Designing a minibinder against an ArsR family regulator

A lone tryptophan near the start of the target chain marks the site addressed here, alongside leucines, a methionine, an arginine and a loop phenylalanine. The target is an ArsR family transcriptional regulator from Bacillota. Every structure and binding outcome below is a prediction, with no measurement behind it.

Target sequence: MKDIWGALADPTRREILTMLQSRDMTAGEITDCFEISGATVSHHLKILREAGLVTAVKEKQTITYSLNTTVLQDFMKNISSFLGRKESGNEE

Starting binder, 89 residues: SDEVERLLKILFKAKDIFEKDPNSIKPIMVYAAIAEHLFKNESLLEKFIEAVEEAKKNGDEDAVRKFFEENKDDIDLEKQIEKLEEILQ

Predicted starting complex, target first:
């Protein structure tokens, strides 16, 4: 959990995740969207991959990155569970 | 405080959006923007994570409310609330 919080704390990494919500992308495609170096993009992708927020698939000498929607949805379910005050008629 | 209750309302709104559209990234970005600010002070981030875990065990947001009330001067809640409202637009 702490590594997911840390991976999400950077605005560049959050923008990368936003782009991947729209479609899968190569590191080159992601780099083309930013005015930063490919080495910096690769560093961000490593952090995202190690936190489990993206997956990388190598095909034909190309690495394509995808959003890991299961991990993101599980993270949201987990962290938002402290907000359990929905009106339900529950007597607990 | 009014600021903390406004913040909690934003967090509830983000949760509601997630429940209605689990594929939307906006709710995650709301919670992540709070983390970005807290990363400037490593002990605040750890306290926030502890407060979230305690609130989850209790099934209510009271521990998280107390965290923000105790640290609101260090966090600049009014500025954070403005940023979070923009994300949900």

The binder's second helix lies across target W5, L8, R14, L17 and M76. Its first helix meets the target between Q73 and L83, and its third and fourth gather around target F82. Each design is made from the best one so far, called the parent sequence, and compared with it.

1. What does I25L+M29F do to the second helix, where binder I25 rests on target L17 and Q21, and binder M29 on target R14? The design ranks higher and becomes the parent sequence. L25 keeps the same partners, F29 reaches target L17 as well as R14, and binder Y31 now touches target W5. The aromatic ring may cover this patch more fully, although the two substitutions cannot be credited separately.

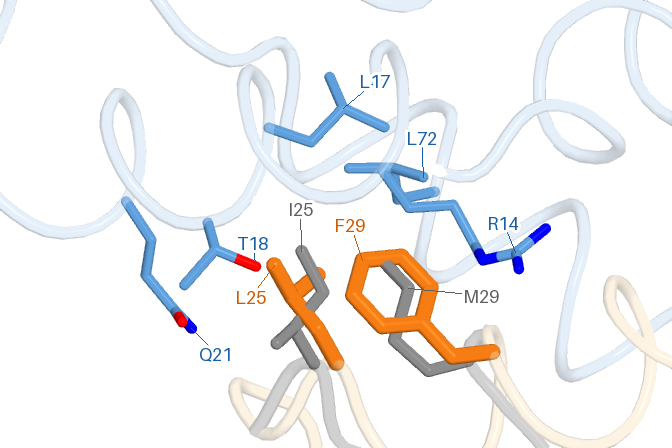
I25L+M29F, with old side chains in gray, new ones in orange, and target R14, L17, T18, Q21 and L72 in blue. In every panel, a dashed line is a polar contact in that particular model; the discussion ignores those that don't recur across predictions.

2. How does F12K+Y31L fare, given that F12 in the first helix touches target L83, and Y31 in the second lies against target W5, M76, I79 and L83? It ranks about level, so the parent sequence stays. K12 still meets L83, while L31 keeps all of the tyrosine's partners except L83. Leucine seems able to supply much of the ring's nonpolar packing, at least in this pairing.

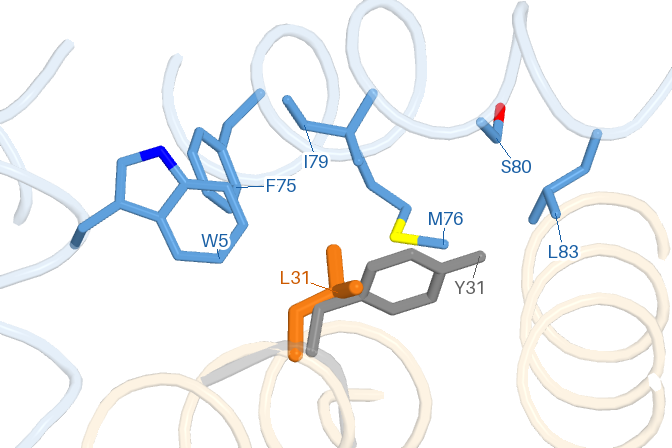
Y31L among target W5, M76, I79 and L83.

3. What follows from L25Q, which puts an amide where the binder's leucine meets target L17 and Q21? The design comes out behind in the prediction and is set aside. Q25 forms hydrogen bonds with target T18, Q21 and the backbone of L17, but no longer packs against L17. Polar groups must shed water to pair up, so the new bonds probably fail to repay the lost nonpolar contact.

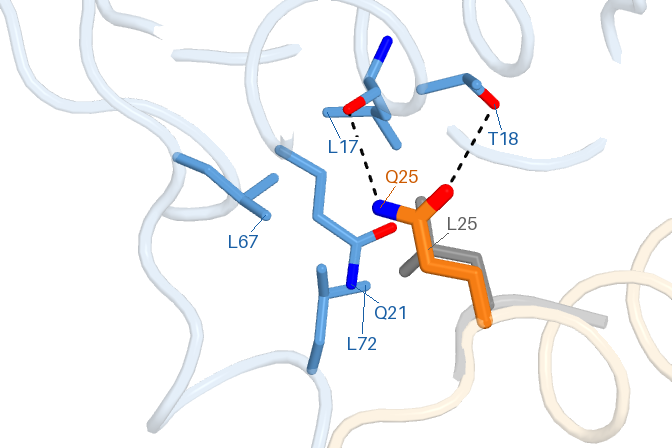
L25Q beside target L17, T18 and Q21.

4. In the first helix, binder F18 spans target Q73, M76 and K77, so what is the effect of F18L? The modelled interface deteriorates, and F18 stays. Leucine reaches only M76. Hydrogen bonds from binder P22 and N23 to target Q73 disappear, as does the one from binder K15 to the backbone of target S80. The broad ring likely both covers this target helix and steadies the polar contacts around it.

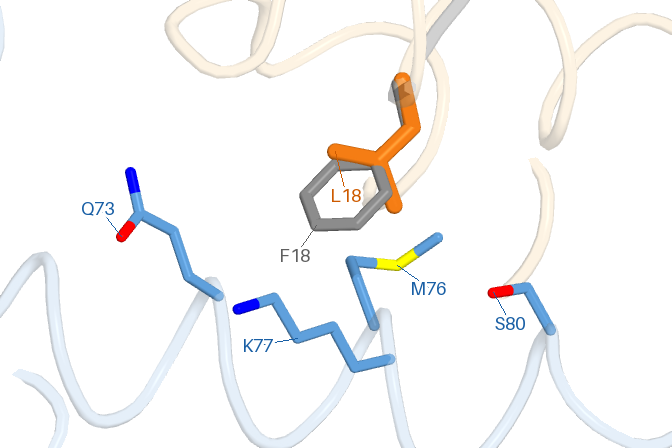
F18L facing target Q73, M76, K77 and S80.

5. What happens with Y31K, at the binder tyrosine that sits among target W5, M76, I79 and L83? This design ranks far lower and is dropped. The prediction yields no reliable placement of the binder, so there are no new contacts to describe. Since leucine is tolerated here in design 2, the likely trouble is burying a charge among nonpolar side chains.

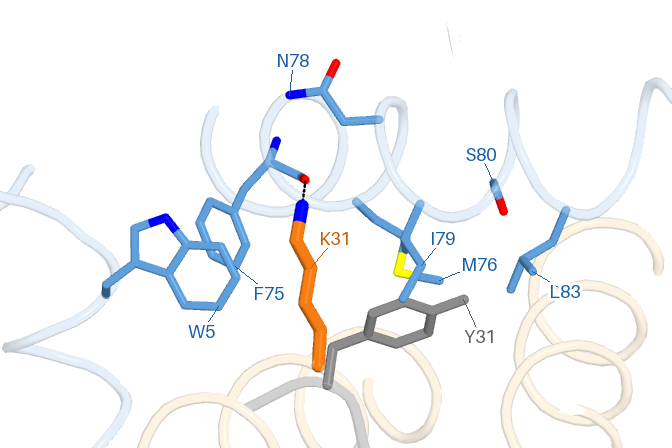
Y31K with target W5, M76, I79 and L83.

6. Does I28L alter the fit in the second helix, where the isoleucine nestles against target L72, F75 and M76? The ranking is essentially unchanged, and the parent sequence keeps I28. L28 holds those contacts and adds target L8. This hydrophobic patch appears to accept either branching pattern in a side chain of this size.

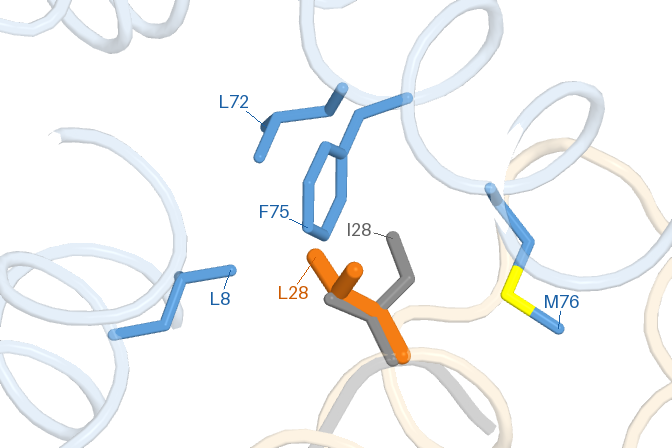
I28L against target L8, L72, F75 and M76.

7. Where does A32F+E46D stand, when A32 in the second helix touches target L8 and E46 in the third forms a salt bridge with target K2? It is inferior by the score and is not kept. F32 contacts target I4, W5, L8 and F75, but D46 has no lasting partner, and binder Y31 loses target W5. Crowding by the ring, loss of the salt bridge, or both could be responsible.

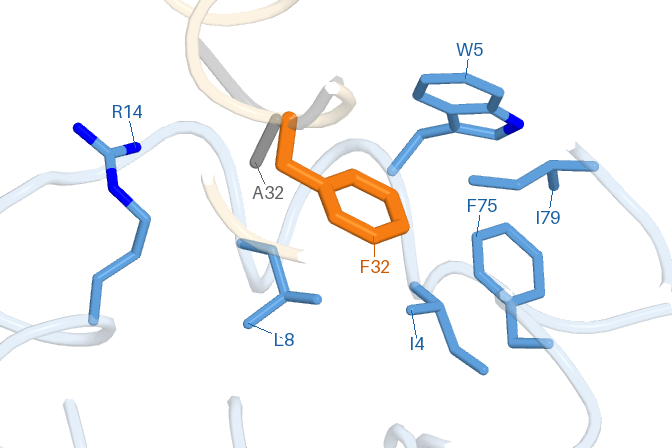
A32F amid target I4, W5, L8 and F75.

8. What comes of the loop substitutions N23M+D60W? Binder N23 forms hydrogen bonds with target Q73 and, through its backbone, Q21, while binder D60 only grazes target F82 and K86. The pair ranks worse, leaving the parent sequence in place. M23 keeps the backbone bond and touches target T69 but gives up Q73. W60 lies against target F82 and L83 and bonds to the latter's backbone. The first helix also loses contacts with target Q73 and L83, so the losses may outweigh the gains, though neither substitution is tested alone.

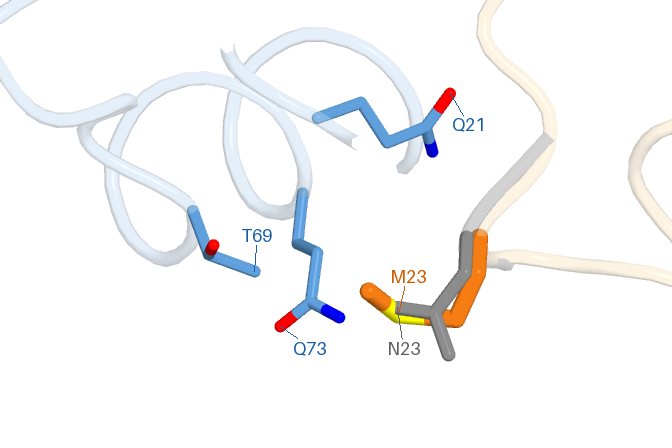
N23M near target Q21, T69 and Q73.

9. How does the patch at target L17 and Q21, occupied by binder L25, respond to L25W? The design ranks lower, and leucine is retained. W25 touches Q21 and forms a hydrogen bond with it, but loses L17. Glutamine loses the same packing, which suggests that this position needs an aliphatic side chain shaped to sit against L17.

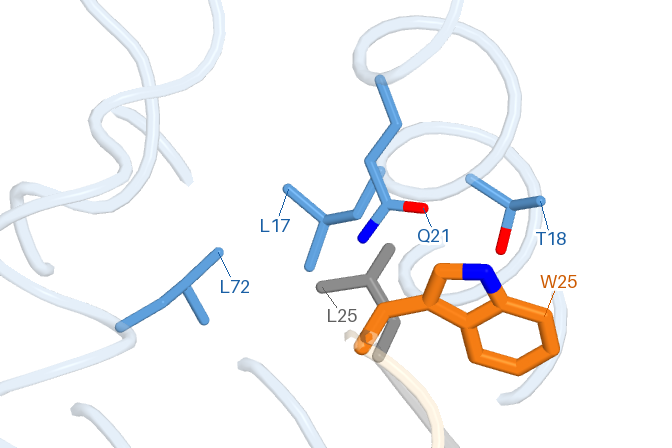
L25W alongside target L17, T18, Q21 and L72.

10. What does K56D do in the third helix, where the lysine forms a hydrogen bond with target N78 and lies along N78 and F82? The modelled interface deteriorates, so the substitution is discarded. D56 bonds to target S81 instead and leaves both former partners. Farther away, binder F29 loses target L17. Aspartate probably lacks the reach and the hydrocarbon stem that let lysine serve a polar and an aromatic neighbour at once.

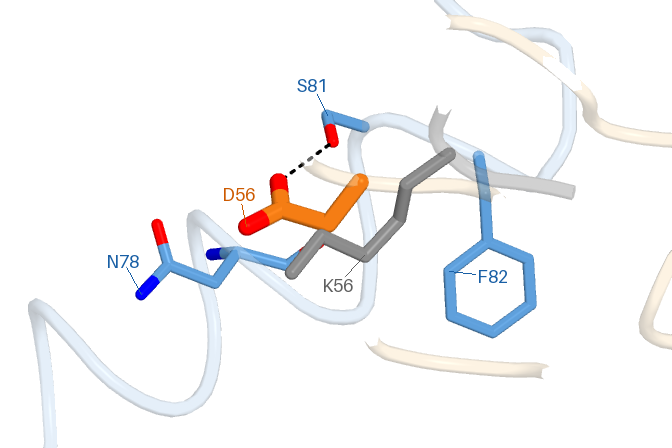
K56D next to target N78, S81 and F82.

11. With binder P27 against target M76, and binder F29 against target R14 and L17, what results from P27F+F29D in the second helix? It comes out far behind in the prediction and goes no further. No dependable bound arrangement emerges. Aspartate might be expected to pair with R14, but it removes nonpolar cover from L17, while a ring in place of proline may crowd M76 or alter the early part of the helix. Either could contribute.

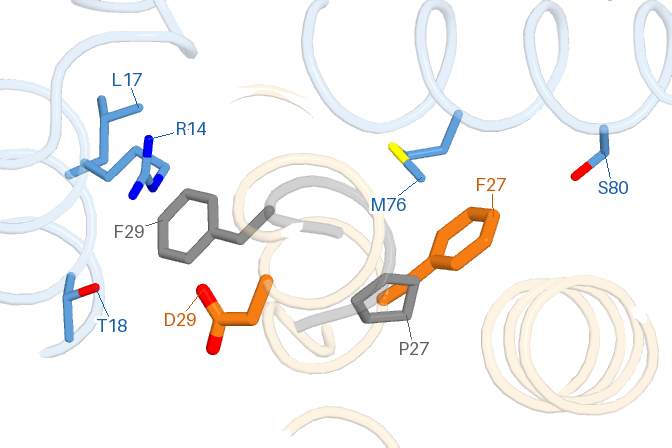
P27F+F29D with target R14, L17 and M76.

12. What is the effect of F12E, which places an acid where the first helix's phenylalanine touches target L83? The design is superior by the score and becomes the parent sequence. E12 only brushes target L83 and G84, while binder E61 picks up contact with L83. These contacts do not clearly explain the gain. A charged side chain may simply sit comfortably at this edge of the interface.

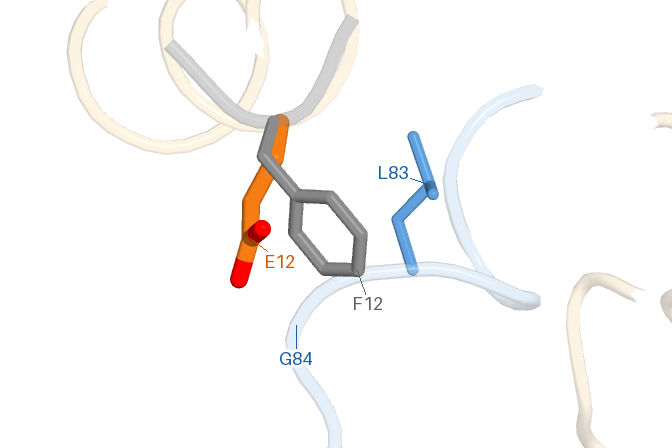
F12E by target L83 and G84.

13. Does E53Q matter, at a glutamate in the third helix that makes only glancing contact with target M1 and N78? The two designs rank about equally, and E53 stays. Q53 finds no persistent partner on the target. Some packing shifts elsewhere, but the charge at this peripheral position seems to count for little.

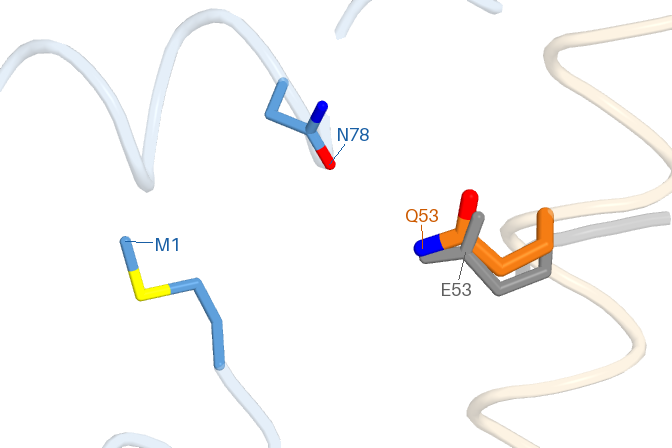
E53Q with target M1 and N78.

14. How does E36D compare, given that this glutamate in the second helix rests on target A9 and P11 and forms a salt bridge with target R14? It ranks worse and is not carried forward. D36 keeps the salt bridge and touches A9 and R14, but no longer reaches P11. Glutamate's extra methylene probably allows the charges to pair while the side chain still covers the proline.

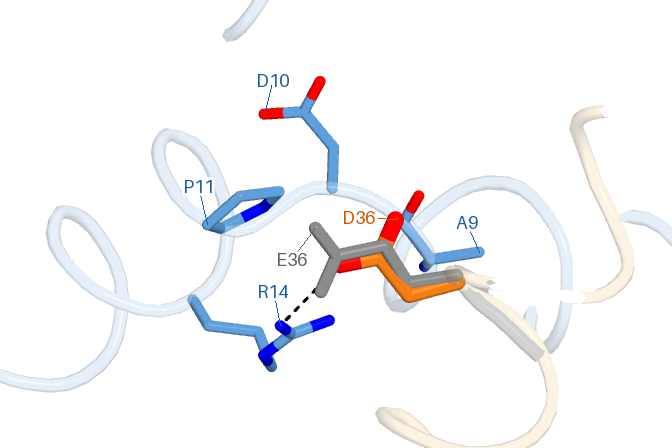
E36D opposite target A9, D10, P11 and R14.

15. What happens when A32G removes the methyl group that the second helix sets against target L8? The modelled interface improves greatly, and this design becomes the parent sequence. The backbone of G32 forms a hydrogen bond with target R14. Binder I28 gains target L8, binder L11 gains target L83, and binder A35 moves from target W5 to A9. Glycine usually costs a helix some stability, but here it may permit a closer approach. That reading also fits the lower rank of the design containing A32F.

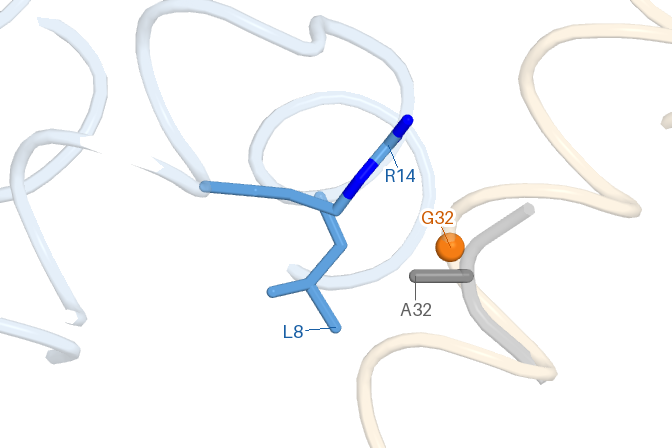
A32G beside target L8 and R14.

16. Where does E12I+P22N land, when binder E12 scarcely meets target L83, and binder P22, in a loop, touches target Q73 and bonds to it through its own backbone? It comes out about even, and neither substitution is adopted. I12 packs against L83, and N22 reproduces the proline's contacts. A backbone bond need not depend on the side chain, and added packing at position 12 again brings no evident benefit.

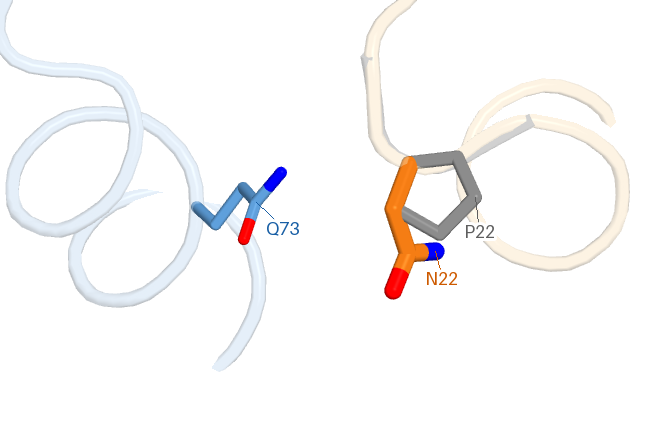
P22N next to target Q73.

The best overall is design 15, which carries F12E+I25L+M29F+A32G and ranks far higher than the starting binder in the prediction.

Final sequence: SDEVERLLKILEKAKDIFEKDPNSLKPIFVYGAIAEHLFKNESLLEKFIEAVEEAKKNGDEDAVRKFFEENKDDIDLEKQIEKLEEILQ

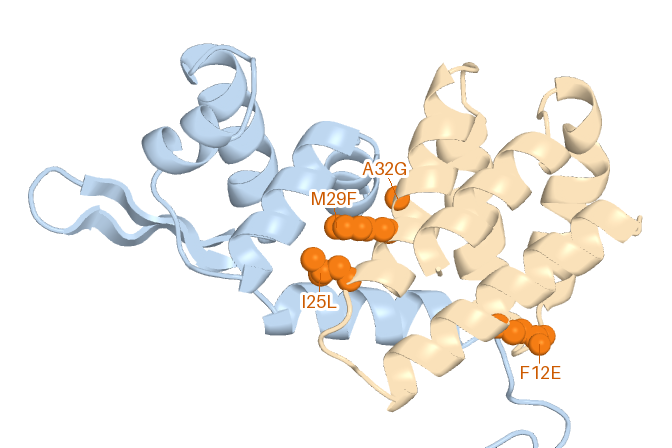
The whole final complex, with the target in pale blue, the binder in pale orange, and side chains that differ from the start as orange spheres.

Against this target, the predictions favor a closely fitted, largely nonpolar second helix. Binder position 25 calls for an aliphatic side chain against target L17, with phenylalanine at 29 a suitable companion over R14 and L17. Position 28 takes isoleucine or leucine, and position 31 needs a sizeable hydrophobic surface against target W5, M76 and I79. Glycine is preferred at 32, where the backbone meets target R14, and glutamate at 36 pairs with the same arginine. On the flanks, the predictions favor binder F18 across target Q73, M76 and K77, and binder K56 along target N78 and F82. Binder positions 12, 22 and 53 appear more permissive, though glutamate is preferred to phenylalanine at 12.

The predictions disfavor lysine at binder position 31, glutamine or tryptophan at 25, and the shorter side chains tried at 18, 36 and 56. Bulk at 27, 32 or 60, an acid at 29, and loss of the polar contacts at 23 and 46 are also suspect, though each is seen only in a paired substitution. Extra contacts and hydrogen bonds do not by themselves improve predicted binding, particularly when they displace packing that already fits.